Target, a copper-binding protein from Gemmatimonadota: MKTTRLKVSGMTCGHCVSTVEKSLRNQRGVRNATVHLESGAAEVEYDESAVAPEQLIAAVEEEGYPATFDGPGA

Starting binder, a nanobody: QVQLVESGGGLVQAGGSLRLSCAASGFLSNVINMAWYRQAPGKEREWVAAIFISIDLIRYADSVKGRFTISRDNAKNTVYLQMNSLKPEDTAVYYCNVLEYLGEYYSGRYWGQGTQVTVSA

Folding the sequences together gives this model.
């Protein structure tokens, strides 16, 4: 298991946060995802043998929100 | 510093085709993906397609699947968007961007200035 922090752009409301959380949590190998509206941060815990971290970016982008890797996470 | 320049936009009738190009100048290493977004007047920016270099993954927005094809030319540091069967609702400014690693756990995203695509009925 690993954690990573994403910085997600363009989230303006609680519905955006819920959409991004659900998209990340629906990825195979993701154990948990927590998204904070104010900072734009997404903390993702995932199984690195089951999902490549680039797929986390893909999941968020497909919902319309550009994302970057912004640290190893907590 | 990476600079991205989009080209290939223009005016086309519905049902027509256009091919957009995005040329990256400067040094590109450790690229995560190259992607196309678009923004129509009065609307939020919309993701269109992406190619994830390191994991060989291509993804499309549902609204463009089967009509648009993303590709790249490694020799020219260029990504393309082939747009077929264009519809008036495809009218937008199309933006290219690059996501690259800036270190082990960090990345940065660079945007082009955009190219206008107008599809008339």
């Amino acid at each position: 298991m690993k954690t990573t922090r994403l910085k997600v752009s363009g989230m303006t409301c609680g519905h955006c946060v819920s959409t991004v959380e659900k998209s990340l949590r629906n990825q195979r190998g993701v154990r948990n995802a927590t998204v904070h509206l104010e900072s734009g941060a997404a903390e993702v815990e995932y199984d690195e043998s089951a999902v490549a971290p680039e797929q986390l970016i893909a999941a968020v982008e497909e919902e319309g929100y550009p994302a970057t890797f912004d640290g190893p996470g907590a | 510093q990476v600079q991205l320049v989009e080209s290939g936009g223009g005016l086309v009738q519905a049902g027509g085709s256009l091919r957009l190009s995005c040329a990256a100048s400067g040094f590109l290493s450790n690229v995560i993906n190259m992607a196309w977004y678009r923004q129509a007047p009065g609307k939020e920016r919309e993701w269109v397609a992406a190619i994830f270099i390191s994991i060989d993954l291509i993804r499309y927005a549902d609204s463009v699947k089967g009509r648009f094809t993303i590709s790249r030319d490694n020799a020219k540091n260029t990504v393309y968007l082939q747009m077929n069967s264009l519809k008036p609702e495809d009218t937008a400014v199309y933006y290219c961007n690059v996501l690259e690693y800036l270190g082990e756990y960090y990345s940065g995203r660079y945007w082009g200035q955009g190219t206008q695509v107008t599809v008339s009925a």

The site combines a target helix bearing acidic Glu54, Glu61 and Glu62 with a strand running from Ala67 to Gly71. The binder's CDR2 lies against the helix, CDR3 pairs with the strand, and framework Tyr37, Trp47 and Trp111 add contacts around target Glu61 and Pro66. Numbering is sequential along each chain.

All structures and outcomes here are computed, with binding predicted from a modelled interface and never measured. Each mutant is made from, and compared with, the incumbent, the best design so far.

## Mutant 1

What do A50K, S54R and I55N do in CDR2?

Prediction: The mutant ranks far lower. Binder Ser54 originally hydrogen-bonds to target Glu54, Ile55 packs against it, and Ala50 grazes target Glu61. No reliable pose emerges, so crowding by lysine is only a guess.

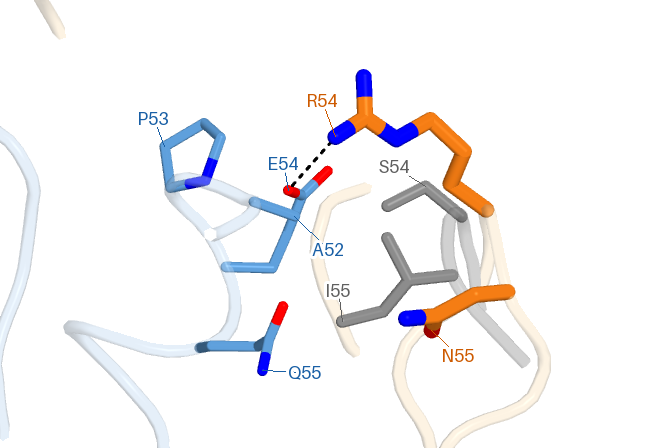
S54R and I55N near target Glu54 and Gln55, with old side chains gray, new ones orange and target residues blue. Throughout, dashed lines are the polar contacts of just the one model drawn; the text counts only contacts that most of the models share.

## Mutant 2

How does I32Y in CDR1 fare with Y106F and S107P in CDR3?

Prediction: A large predicted loss, with no dependable pose. In the incumbent, binder Ile32 touches target Glu54 and Phe69, Tyr106 covers Asp70 and Gly71, and Ser107 pairs backbones with Phe69. Proline lacks an amide hydrogen and could disrupt that pairing.

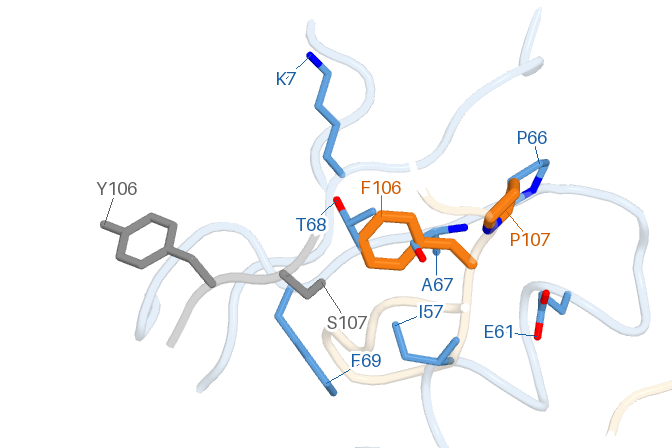
Y106F and S107P overlaid on the earlier pose, near target Thr68 and Phe69.

## Mutant 3

What follows from N33G in CDR1 with Y101M and G108E in CDR3?

Prediction: The modelled interaction gets stronger, and this becomes the incumbent. The binder gives up hydrogen bonds from Asn33 to target Glu61 and from Tyr101 to Glu54. Met101 keeps the contact with target Phe69, a suitable partner for its nonpolar chain, and Glu108 brushes Thr68. Binder Ile55 and Arg109 gain packing while Ile32 and Leu99 lose some, leaving no clear cause.

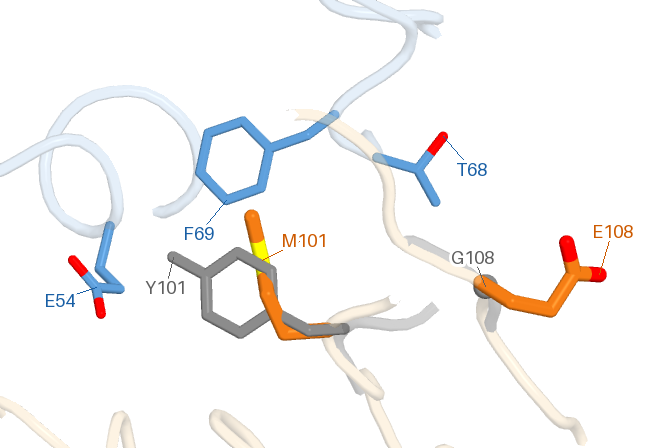
Y101M and G108E beside target Glu54, Thr68 and Phe69.

## Mutant 4

What happens with S54R in CDR2 and E100R in CDR3?

Prediction: The pair is expected to enhance affinity and is carried forward. Binder Arg54 forms a salt bridge with target Glu54 where serine offered a hydrogen bond. Position 100 makes no steady contact either way, though its charge reversal may suit this acidic site. Mutant 1 also carried S54R, so its other swaps probably caused that drop.

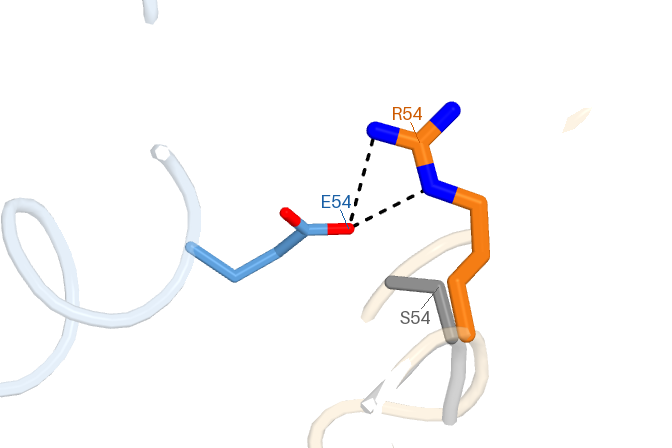
S54R next to target Glu54.

## Mutant 5

How does CDR3 respond to Y105W, S107R and R109L?

Prediction: The mutant scores far below the incumbent and finds no trustworthy pose. Binder Tyr105 and Ser107 had paired backbones with target Gly71 and Phe69, and Arg109 had formed a salt bridge with Glu61. Leucine cannot supply that charge, and the bulkier replacements may disturb the pairing.

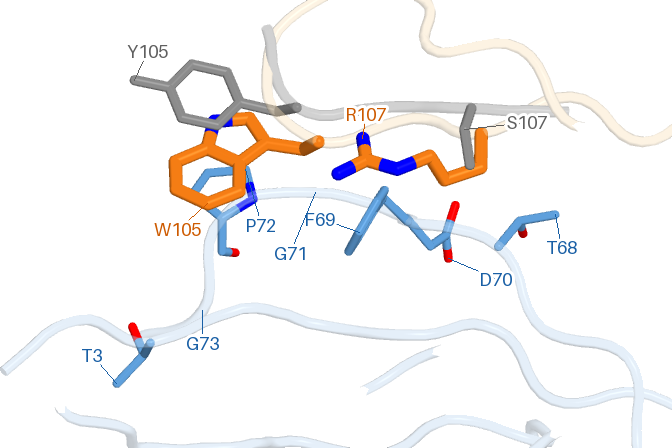
Y105W and S107R overlaid on the earlier pose, along target Thr68 to Gly73.

## Mutant 6

What comes of R59Y in CDR2 with L99I and S107L in CDR3?

Prediction: The modelled interaction gets much weaker, and its geometry is uncertain. Tyrosine cannot reproduce binder Arg59's salt bridge to target Glu62. Leucine lacks the hydroxyl Ser107 offers the target Phe69 backbone, and isoleucine reshapes the side chain that met Thr68. Any of these could contribute.

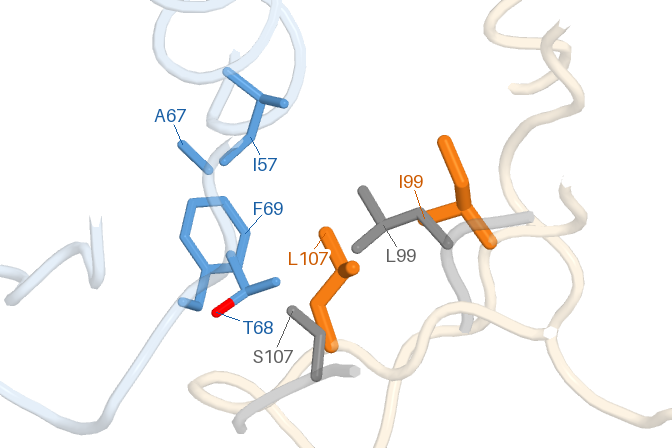
S107L and L99I near target Ile57, Thr68 and Phe69.

## Mutant 7

Where does V31I in CDR1, with F52Y and I55V in CDR2, rank?

Prediction: About level, so the incumbent stays. Binder Tyr52 keeps phenylalanine's packing on target Glu54, Ile57 and Ala58 and adds a hydrogen bond to Glu61. The shorter Val55 loses target Ala52, binder Ile32 loses Phe69, and position 31 stays off the interface. Gains and losses may cancel.

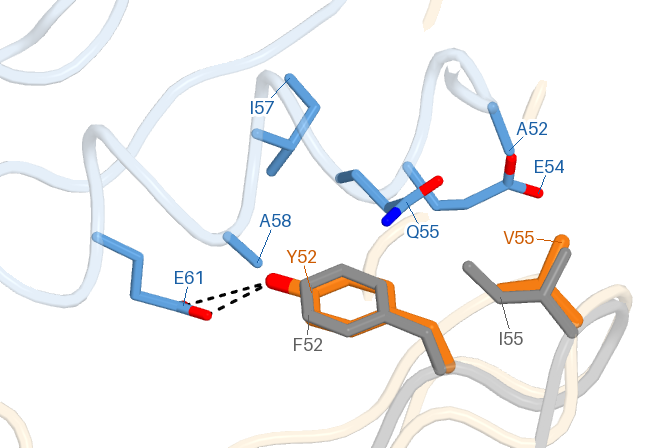
F52Y and I55V among target Ala52, Glu54, Ile57 and Glu61.

## Mutant 8

What is the effect of F52M and I55L in CDR2 with Y106F in CDR3?

Prediction: Expected affinity is essentially unchanged, and the swaps are dropped. Binder Met52 keeps target Ile57 and Ala58 but loses Glu54, while Leu55 trades Ala52 for Gln55. Binder Phe106 covers target Asp70 and Gly71 as tyrosine did, suggesting the hydroxyl is dispensable.

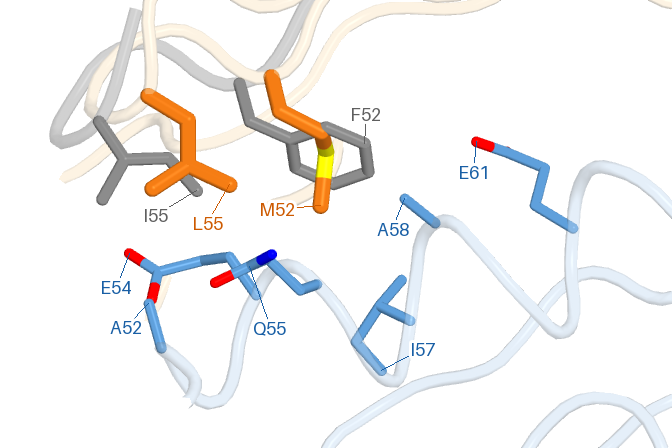
F52M and I55L against target Glu54, Gln55, Ile57 and Ala58.

## Mutant 9

How does R59L in CDR2 combine with L99R and Y106W in CDR3?

Prediction: The combination is expected to reduce affinity sharply. Binder Arg99 exchanges packing on target Thr68 for a salt bridge to Glu61, and Trp106 extends to Pro72. However, Leu59 cannot keep the salt bridge to target Glu62, and binder Arg109 loses its hydrogen bond to Ala67. Arg99 may be competing with Arg109 for the same partners.

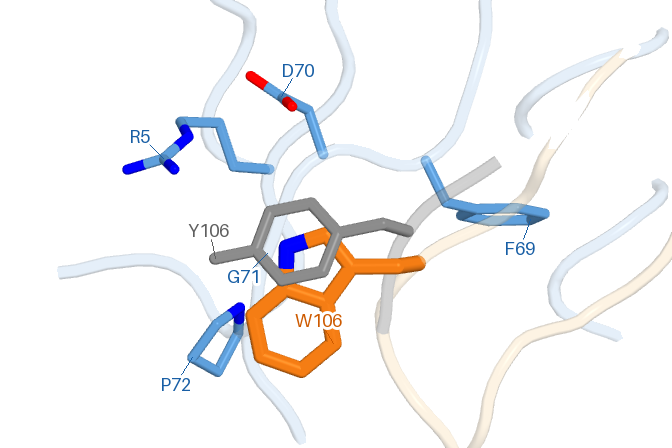
Y106W near target Asp70, Gly71 and Pro72.

## Mutant 10

What do A35G, I58T and L102I, one in each CDR, bring?

Prediction: A predicted gain, and a new incumbent. Binder Ala35 only skimmed target Glu61, and none of the new residues makes steady contact. Binder Leu99 regains target Ile57 while Arg109 leaves Thr68. The effect may be indirect, as the contacts do not explain it.

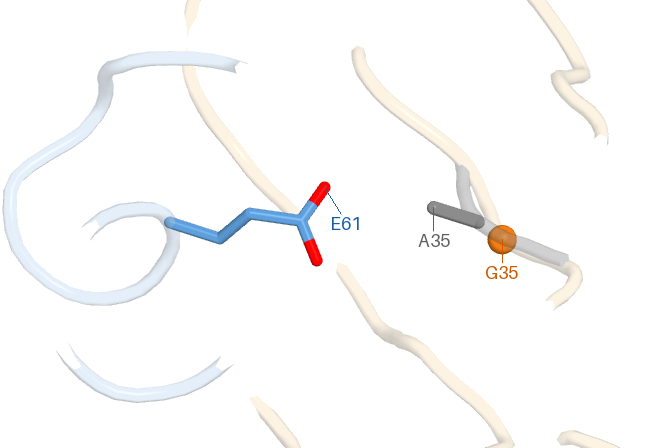
A35G near target Glu61.

## Mutant 11

What results from F52Y in CDR2 with L99I and S107R in CDR3?

Prediction: It ranks much lower, without a credible pose. Tyr52 was tolerated in mutant 7, so suspicion falls on CDR3. There, isoleucine could alter binder Leu99's fit against target Ile57 and Thr68, and arginine could crowd Ser107's place beside Phe69.

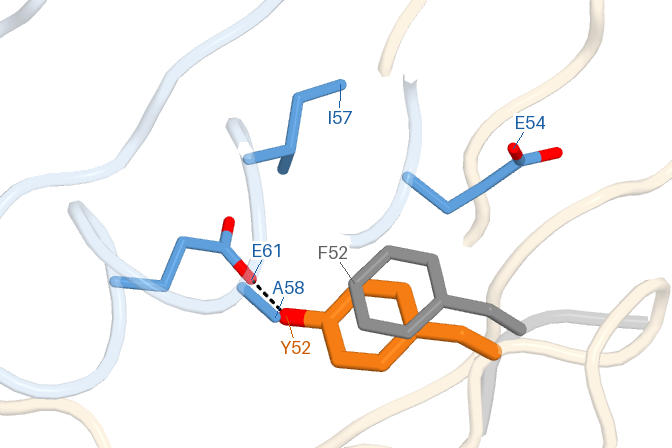
F52Y near target Glu54, Ile57, Ala58 and Glu61.

## Mutant 12

How does R54K in CDR2 do alongside N97H and L99M in CDR3?

Prediction: The modelled interaction weakens greatly. Binder Lys54 keeps the charge but loses the salt bridge to target Glu54, perhaps lacking arginine's reach. Met99 preserves leucine's contacts and His97, like asparagine, just grazes target Glu61. Binder Tyr37 also loses its hold on Glu61, another possible cause.

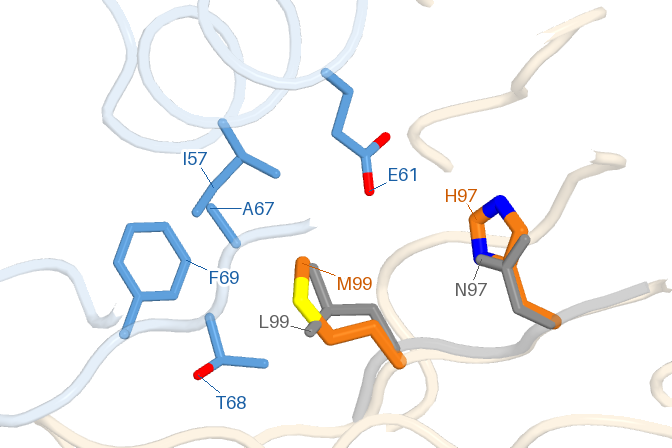
L99M and N97H near target Ile57, Glu61 and Thr68.

## Mutant 13

What happens when L57Y in CDR2 joins Y105R and R109W in CDR3?

Prediction: The mutant scores well below the incumbent, by a large margin. Binder Tyr57 gains packing on target Gln55 and Ala58, and Arg105 keeps tyrosine's backbone bond to Gly71. Trp109 touches target Glu61 but cannot form arginine's salt bridge, and binder Leu99 loses Ile57 and Thr68. The added packing apparently cannot compensate.

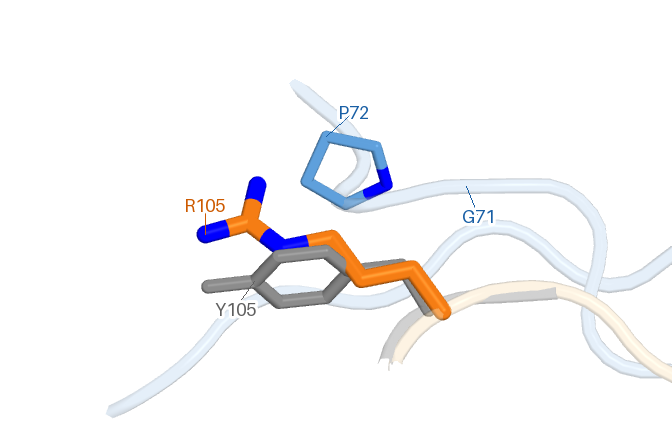
Y105R beside target Gly71 and Pro72.

## Mutant 14

What do F52Y in CDR2 and R109K in CDR3 change?

Prediction: The ranking holds about even, and the incumbent remains. Binder Tyr52 gains a hydrogen bond to target Glu61 but loses Ile57. Lys109 gives up the hydrogen bond to target Ala67 yet keeps the Glu61 salt bridge, suggesting that positive charge is what counts here.

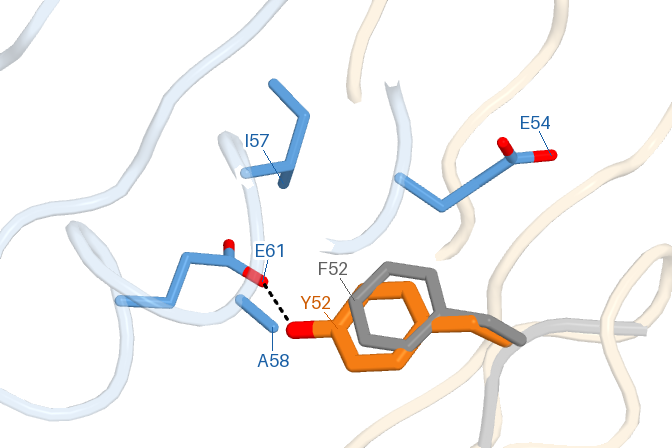
F52Y facing target Glu54, Ile57, Ala58 and Glu61.

## Mutant 15

How do I55Q in CDR2 and Y106I in CDR3 fare?

Prediction: A predicted loss. Binder Gln55 retains isoleucine's packing and adds a hydrogen bond to target Glu54. Ile106 keeps target Asp70 but loses Gly71, perhaps because a flat ring lies against glycine better than a branched chain does.

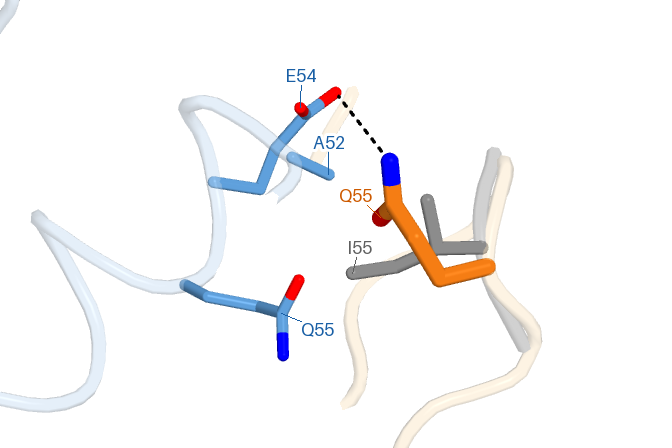
I55Q beside target Ala52, Glu54 and Gln55.

## Mutant 16

What follows from F52W in CDR2 with Y106A and S107F in CDR3?

Prediction: Expected affinity falls steeply. Binder Trp52 keeps phenylalanine's helix contacts, but Ala106 loses touch with the target. Phe107 still meets target Phe69 without serine's hydrogen bonds, while binder Ile32 and Met101 lose that residue. A loosened grip on the strand is the likely cause.

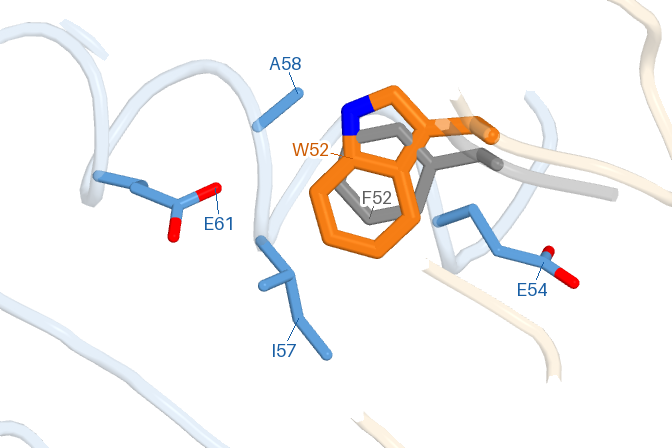
F52W against target Glu54, Ile57, Ala58 and Glu61.

## The resulting design

Mutant 10 is the overall best, ranking far above the start with a confidently predicted interface. It carries N33G, A35G, S54R, I58T, E100R, M at 101 from Y101M, L102I and G108E.

Final sequence: QVQLVESGGGLVQAGGSLRLSCAASGFLSNVIGMGWYRQAPGKEREWVAAIFIRIDLTRYADSVKGRFTISRDNAKNTVYLQMNSLKPEDTAVYYCNVLRMIGEYYSERYWGQGTQVTVSA

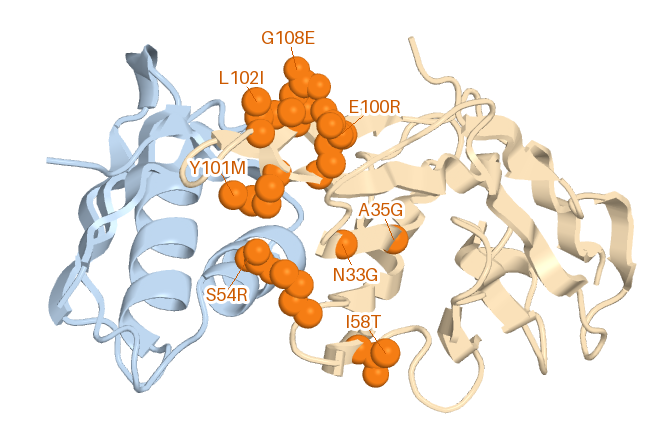
The final complex, with the target pale blue, the binder pale orange and changed side chains as orange spheres.

## What this target wants

Along the target strand, the predictions favor backbone pairing through binder positions 105 and 107, with small, polar Ser107 facing Phe69. Every mutant replacing that serine ranks far lower, although each has other swaps too. An aromatic ring at binder 106 suits target Asp70 and Gly71.

On the helix, they favor positive partners for the glutamates: binder Arg54 for target Glu54, Arg59 for Glu62, and arginine or lysine at 109 for Glu61, supported by framework Tyr37. Binder Leu99 and Met101 supply nonpolar packing around target Ile57, Thr68 and Phe69, while positions 52 and 55 accept several largely nonpolar side chains.

The predictions argue against proline or bulk at binder 107, removing the ring at 106, and trading salt bridges for hydrophobic contact. Because the swaps come in groups, each preference remains an inference.